Side-chain requirements of a nanobody directed at a periplasmic mercury ion-binding protein

The target was the periplasmic mercury ion-binding protein of Pseudomonadota: MKNLILIMSMFISFGVTAAEKTVTLDVPGMFCPTCPITVKKSLINVDGVKDVKVSLKDKTAIVTYEDEAADVEDLTFATENSGYPSTVRK

The starting binder was a nanobody of 118 residues: QVQLVQSGGGLVQAGGSLRLSCAASVRISDDDVMGWYRQAPGKQRELVADILDDGPLIYADSGKGRFTISRDNAKNTVYLQMNRLKPEDTAVYYCHAVFMDDDIEEAWGQGTQVTVSS

Predicted starting complex, target first:
Amino acid sequence: MKNLILIMSMFISFGVTAAEKTVTLDVPGMFCPTCPITVKKSLINVDGVKDVKVSLKDKTAIVTYEDEAADVEDLTFATENSGYPSTVRK
Amino acid sequence: QVQLVQSGGGLVQAGGSLRLSCAASVRISDDDVMGWYRQAPGKQRELVADILDDGPLIYADSGKGRFTISRDNAKNTVYLQMNRLKPEDTAVYYCHAVFMDDDIEEAWGQGTQVTVSS
Repeated sequence: MKNLILIMSMFISFGVTAAEKTVTLDVPGMFCPTCPITVKKSLINVDGVKDVKVSLKDKTAIVTYEDEAADVEDLTFATENSGYPSTVRK
Repeated sequence: QVQLVQSGGGLVQAGGSLRLSCAASVRISDDDVMGWYRQAPGKQRELVADILDDGPLIYADSGKGRFTISRDNAKNTVYLQMNRLKPEDTAVYYCHAVFMDDDIEEAWGQGTQVTVSS
């Protein structure tokens, strides 16, 4: 009984630090109708990515991710490895 | 599953015109890409044209100047107007869509035969 309460107290300490961030990536190499599929798959497979909205019209990917699990360099590396180099829009 | 239902096509003499239509079973949004591919006998499927909400993206050189792609989002429909048809335009034409919702989804129409006789 007392040990379970201590464990629950430690779980309360857990829930504080992760924030979701949203970043826009410019992906100028998206010229084809299926390019967005490849770009989205490369990003959604990055640990910590929660959502990816790709626009072929704007040549952008808007990525929502957990700050503790990923950073923007993980995102740009993923798109580059899929053949679609990207840059962070600041 | 998203369905693309094609209509149009058929047999036409060289110099003639055809209009292909493709209706989507879901709403087409501004970010969605609609297009047409074709596959001639013994050849790989090739892009003919694609379009975004604000206009055409690409016309393949083989049909450039003769083919016009357009879309009507209110009817969830994309069109390919083919003018001055040539025997080498003979192929199965496929409607194609990429939907940019939460799960980016690719869909293909059933195909329609276009035959251009001399």

The site comprised the target's helical residues T34, P36, I37 and K40, strand residues V54 and S55, and loop residues F31, C32, P33, L56, K57 and D58. It thus offered both nonpolar surface and charged side chains. Residues are numbered sequentially along each chain, not by an antibody convention, and all substitutions were in the binder. Every structure and outcome described here was computed rather than measured. The starting design, which had no reliable pose on the target, served as the initial lead.

The first mutant, D31F, replaced a CDR1 aspartate, to which no contacts could be assigned, with an aromatic residue. In this variant, the predicted interaction with the target was weakened. Since neither design could be placed with confidence, the comparison was uncertain and had no structural explanation. The starting design was retained.

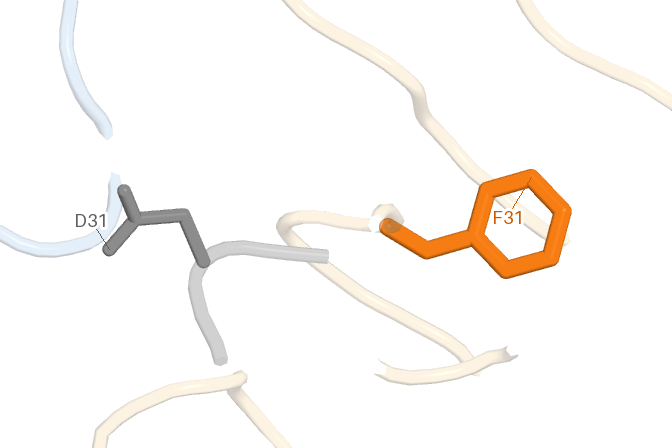
D31F, with the old binder laid onto the new pose and no target residue near enough to draw; close-ups show the old side chain in gray, the new one in orange and target residues in blue. Throughout, dashed lines are the polar contacts of just the one model drawn; the discussion ignores those that don't recur across predictions.

The V33S substitution exchanged a branched, nonpolar CDR1 residue, also without assignable contacts, for a small polar one. Predicted binding improved, and this mutant became the current lead. The model now had a defined pose, in which the binder's S33 lightly touched target P33 and L56. So little contact suggests that serine helped by leaving room for its neighbors to settle against the target.

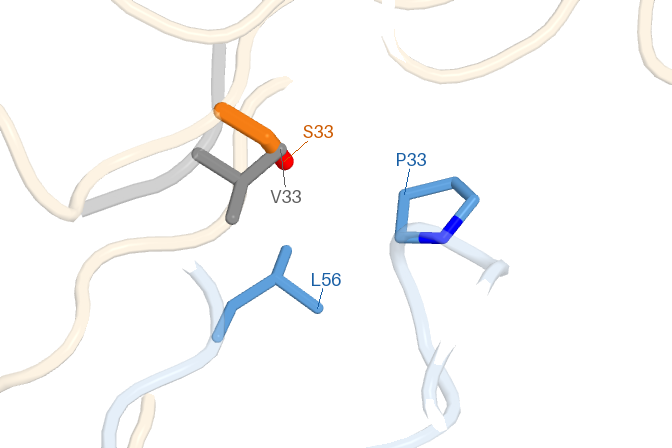
V33S beside target P33 and L56.

The L57M mutant altered a CDR2 leucine that packed against target F31, C32, P33 and L56. Introduced into the current lead, it greatly loosened predicted binding and was discarded. No reliable pose remained. Methionine is also hydrophobic, but it is longer and more flexible, so this patch probably depended on the compact, branched shape of leucine.

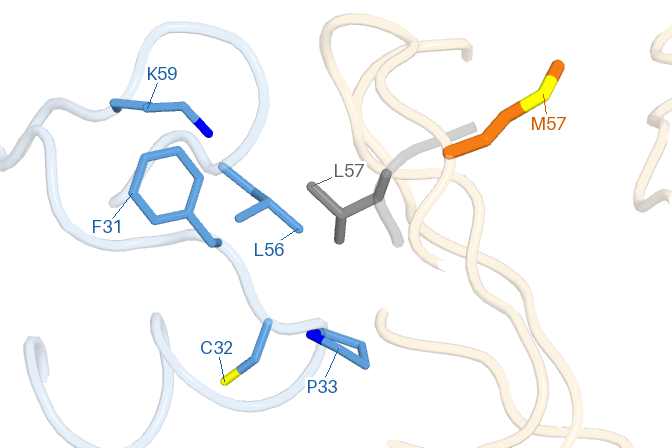
L57M laid onto the earlier pose, with target F31, C32, P33, L56 and K59.

In CDR3, M100E put a carboxylate in place of a methionine that rested on target P36. For this binder, the modelled association was strongly disfavored relative to the current lead, which was kept. The mutant could not be docked convincingly. With the surrounding residues as they were, the new charge apparently did not compensate for the lost nonpolar contact.

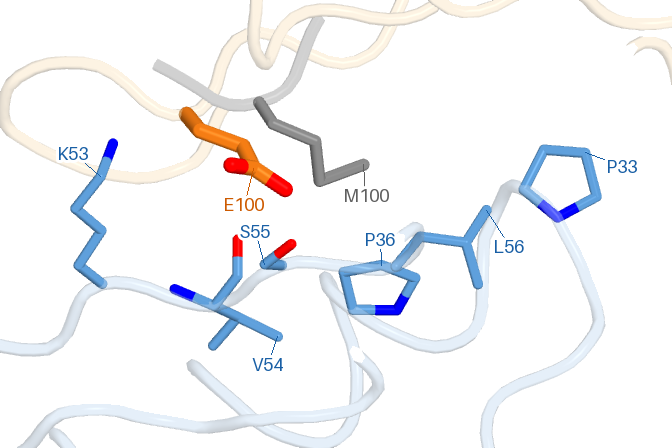
M100E with target P33, P36 and the stretch from K53 to L56.

The D30G substitution removed a CDR1 side chain that only grazed target K57. The predicted interaction was weakened, and the lead stood. The pose became uncertain, which so slight a contact does not readily explain. The aspartate may have attracted the lysine at a distance, or glycine may have made the loop too mobile.

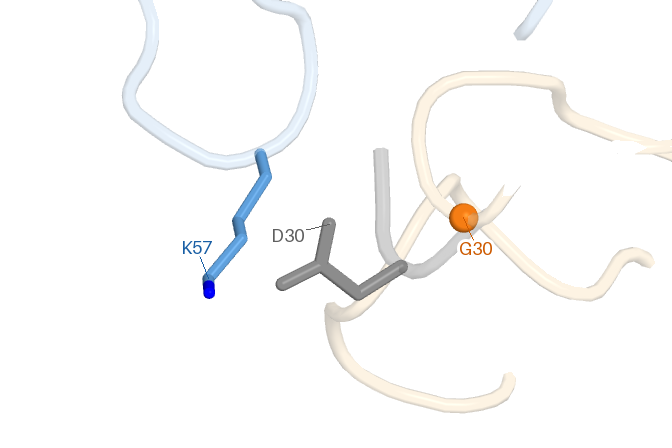
D30G near target K57.

The I104G mutant lacked the CDR3 side chain that lay against target P36, I37, K40 and V54. Computed binding was sharply reduced, so the isoleucine was kept. No dependable pose was found. Glycine cannot cover this largely nonpolar surface, and the result suggested that a bulky aliphatic residue here anchored the loop to the target's helix.

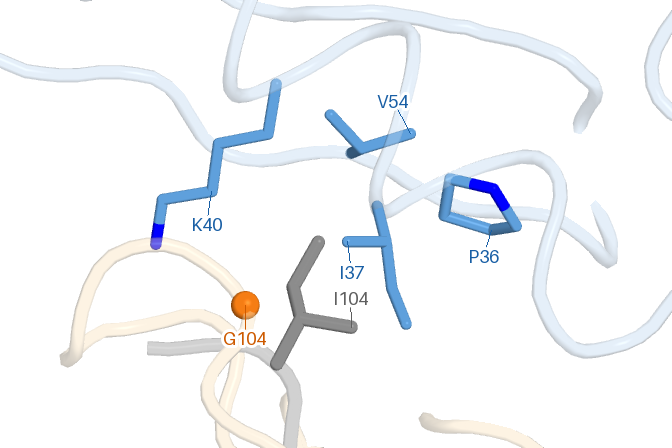
I104G facing target P36, I37, K40 and V54.

One mutant combined D50S, L57D and D102S. In the lead, the binder's D50 packed on target P33, its L57 covered the patch around that proline, and its D102 made a backbone hydrogen bond to target K40 and a salt bridge with target K53. Together, the substitutions loosened predicted binding, and none was adopted. The complex lost its defined pose. A charge on the nonpolar patch was a plausible cause, although the three effects could not be separated.

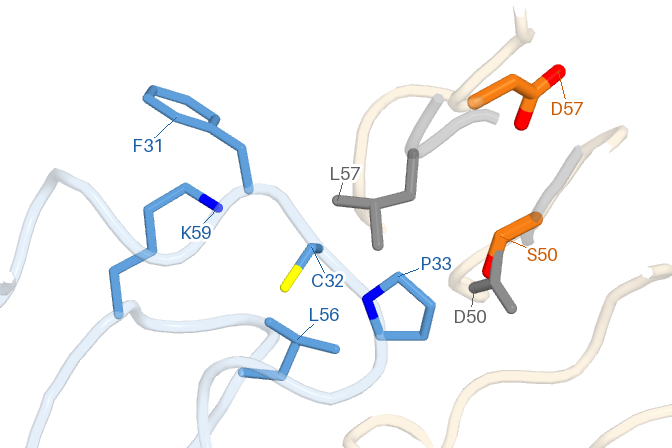
L57D and D50S laid onto the earlier pose, with target F31, C32, P33, L56 and K59.

The D53G substitution removed a CDR2 aspartate that formed a salt bridge with target K57. The modelled association was on par with the current lead, which was not replaced. The glycine just brushed target L56. Elsewhere, the binder's S33 packed on target P33 and its L52 moved from target K57 to F31 and C32, while its L47 and L57 lost their packing on P33. The salt bridge therefore seemed dispensable, perhaps because the rearranged packing offset its loss.

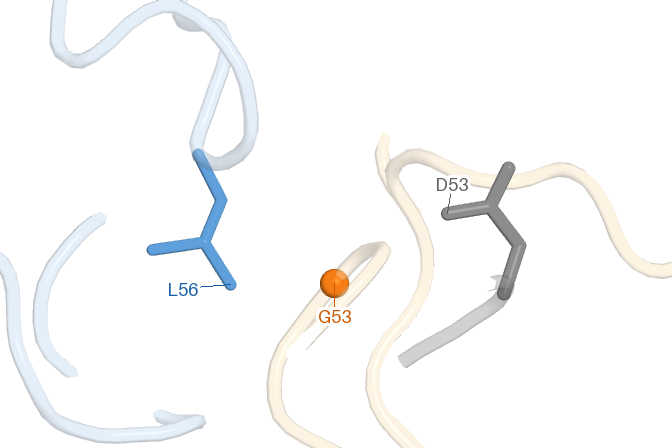
D53G near target L56, with the old binder laid onto the new pose.

The S33T mutant added a methyl group to the binder's serine, which lay in light contact with target P33 and L56. In this variant, the predicted interaction was weakened, and serine was retained. The pose was no longer reliable. Threonine branches at the β-carbon, as the original valine did, so both results pointed to limited room at this position.

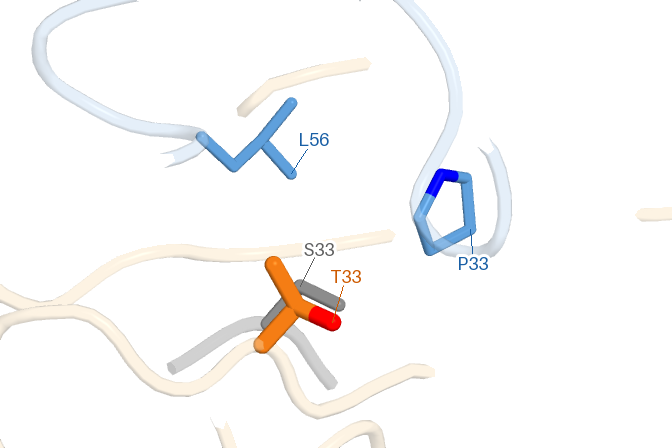
S33T beside target P33 and L56.

The D50I substitution placed a hydrophobic residue where a CDR2 aspartate packed against target P33. Predicted binding fell steeply, and the lead was unchanged. The mutant had no credible pose. Although isoleucine might seem a natural partner for proline, its branched bulk may have crowded the contact, or the aspartate may have supported the binder's own loop structure.

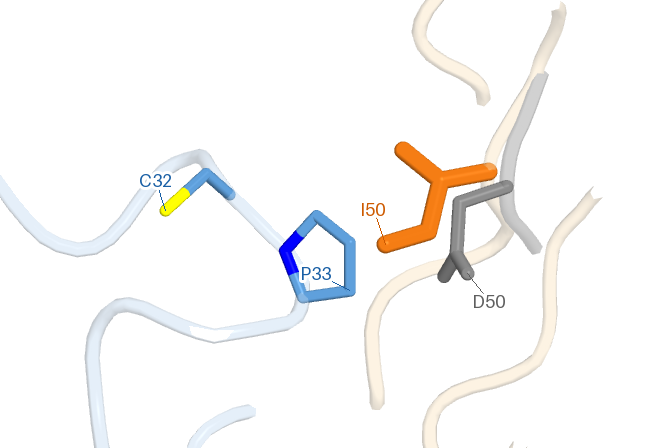
D50I laid onto the earlier pose, with target C32 and P33.

Another mutant carried D30E, D54A and E106N. The binder's D30 and D54 had each grazed target K57, and its E106, in CDR3, had packed on target I37. The combination greatly loosened modelled binding and was set aside. No pose could be trusted. It removed two negative charges near a lysine-bearing site and shortened the side chain against I37, but no single substitution could be blamed.

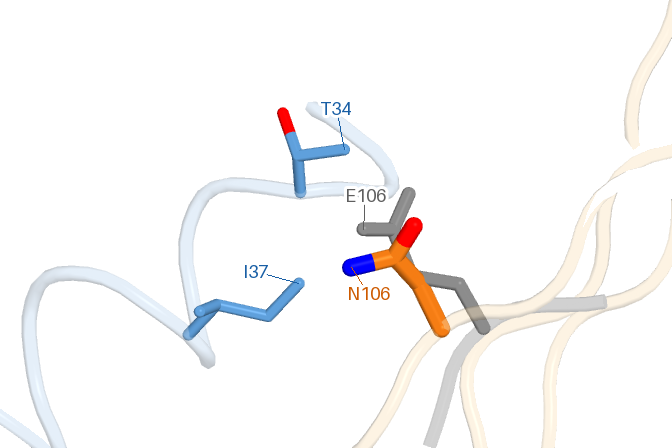
E106N with target T34 and I37.

The substitutions S33D, D53E and D102S were made together. They affected the binder's light contact with target P33 and L56, its salt bridge with K57, and its bonds to K40 and K53, respectively. The predicted association was strongly disfavored relative to the current lead, which was kept. The binder could no longer be positioned reliably. A carboxylate in the apparently tight space at binder position 33 may have contributed, although it was not tested alone.

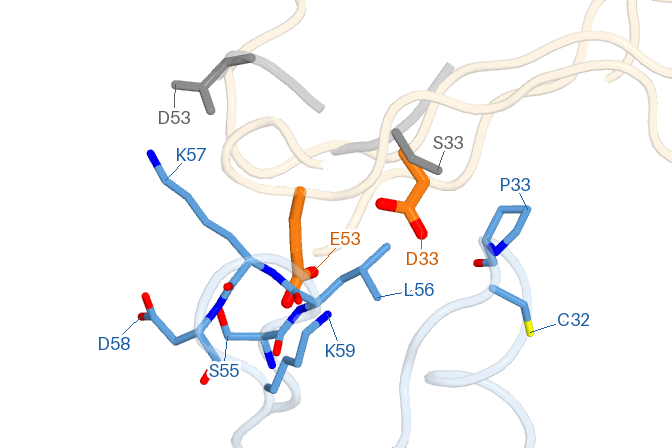
D53E and S33D laid onto the earlier pose, with target C32, P33 and S55 to K59.

In the mutant combining L52R, D53Y and D103M, the replaced leucine had packed on target L56 and K57, the binder's D53 had paired with K57, and its D103 had lightly touched target K40. The computed interaction was much weakened, and the mutant was dropped. It had no well-defined pose. Two acids were lost and a positive charge was added beside target lysines, so poorer charge complementarity was a possible cause, as was crowding in CDR2.

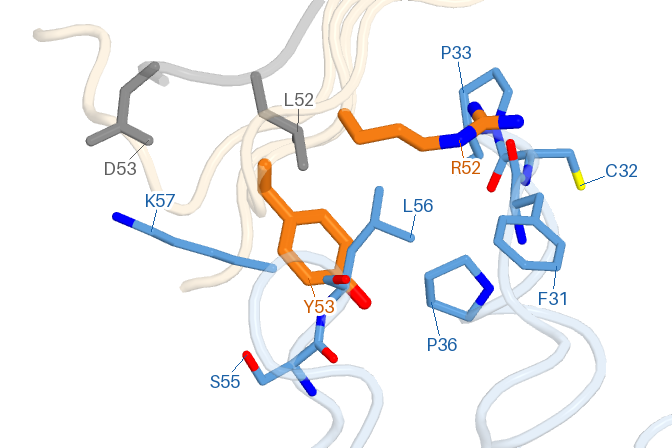
L52R and D53Y laid onto the earlier pose, with target F31, C32, P33, P36 and S55 to K57.

The D30N, D31Q and S33E substitutions all fell in CDR1. The binder's D30 had grazed target K57, and its S33 had lightly touched P33 and L56. Its D31 had packed on and hydrogen-bonded to target S55, and also bonded to the backbone of L56 and K57. Predicted binding was greatly reduced, leaving the lead in place. No reliable pose emerged. Disrupted hydrogen bonds or the larger residue at binder position 33 could each have been responsible.

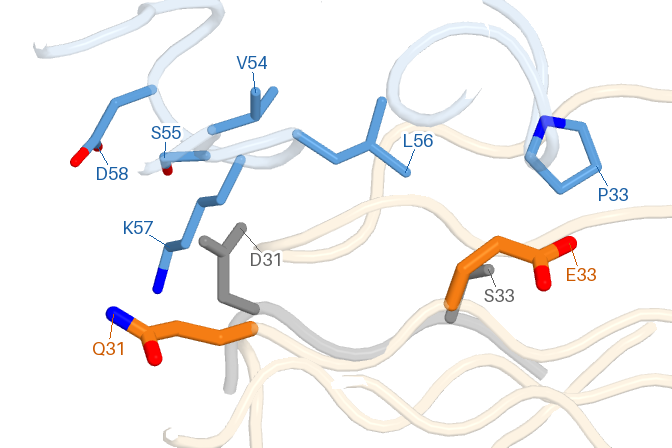
D31Q and S33E laid onto the earlier pose, with target P33 and V54 to D58.

A further mutant combined D31N, L57V and E106R, altering the binder's hydrogen bonds to target S55, L56 and K57, its packing around P33, and its contact with I37. These substitutions severely loosened predicted binding and were not carried forward. The pose was again indeterminate. Valine may have been too short to replace leucine, consistent with a need for exact shape, but the two accompanying charge changes confounded that reading.

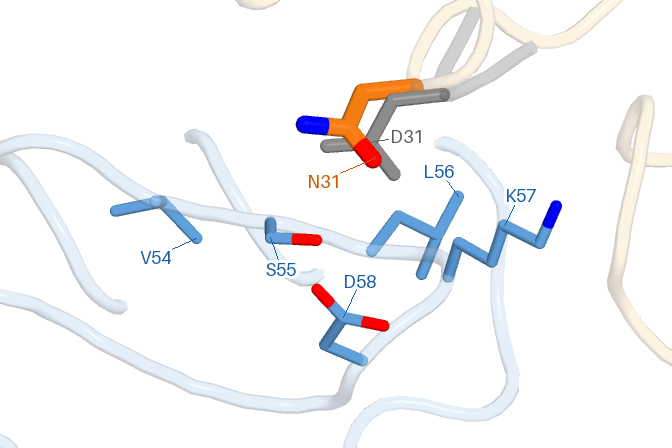
D31N laid onto the earlier pose, with target V54 to D58.

The substitutions D31R, M100E and I104L were combined in one mutant. The binder's D31 had bonded to target S55 and the adjoining backbone, its M100 had rested on P36, and its I104 had covered P36, I37, K40 and V54. The predicted association was strongly favored over the current lead, which this mutant replaced. The binder's R31 kept a hydrogen bond to target S55 and formed a salt bridge with D58, while E100 packed on and hydrogen-bonded to S55. Its L104 still covered target P36, I37 and K40. The binder's V98 shifted from target P33 to I37, and its D103 gained a salt bridge with K40 as D102 lost its bonds to K40 and K53.

M100E had been strongly unfavorable alone, so its effect appeared to depend on context. Replacing the binder's D31 with arginine may have allowed a glutamate to approach target S55 without meeting a like charge. The gain could nevertheless be credited only to the three substitutions together.

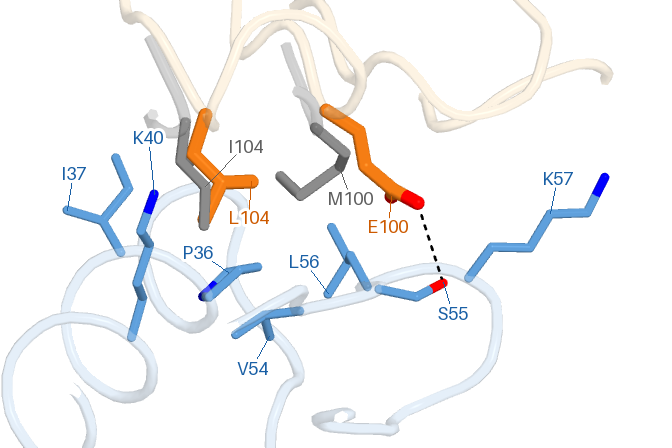
I104L and M100E with target P36, I37, K40 and V54 to K57.

This mutant was the best design overall, carrying D31R, V33S, M100E and I104L. It was predicted to bind far better than the starting nanobody, although its modelled interface was only moderately confident.

Its sequence was: QVQLVQSGGGLVQAGGSLRLSCAASVRISDRDSMGWYRQAPGKQRELVADILDDGPLIYADSGKGRFTISRDNAKNTVYLQMNRLKPEDTAVYYCHAVFEDDDLEEAWGQGTQVTVSS

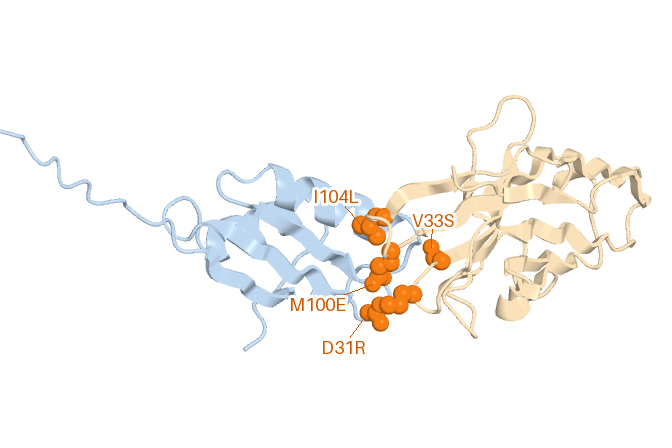
The final complex, with the target in pale blue, the binder in pale orange and the side chains that differ from the start as orange spheres.

The predictions favored a binder that covered two nonpolar patches and matched the charges around them. Target C32 and P33 were met by the binder's L57, with D50 and framework L47 also on the proline. Target P36, I37 and K40 called for a large aliphatic side chain at binder position 104, supported by V98 and E106 on I37. Among the polar contacts, the binder's D30 and D53 paired with target K57, against which L52 also packed, and its D103 paired with K40, although D53 could give way to glycine at little predicted cost. Around target S55 and D58, the models favored R31 and E100, introduced together with L104. Binder position 33 was best kept small and unbranched, as serine. The predictions argued against glycine at binder positions 30 and 104, methionine at 57, isoleucine at 50, and glutamate at 100 without its accompanying substitutions.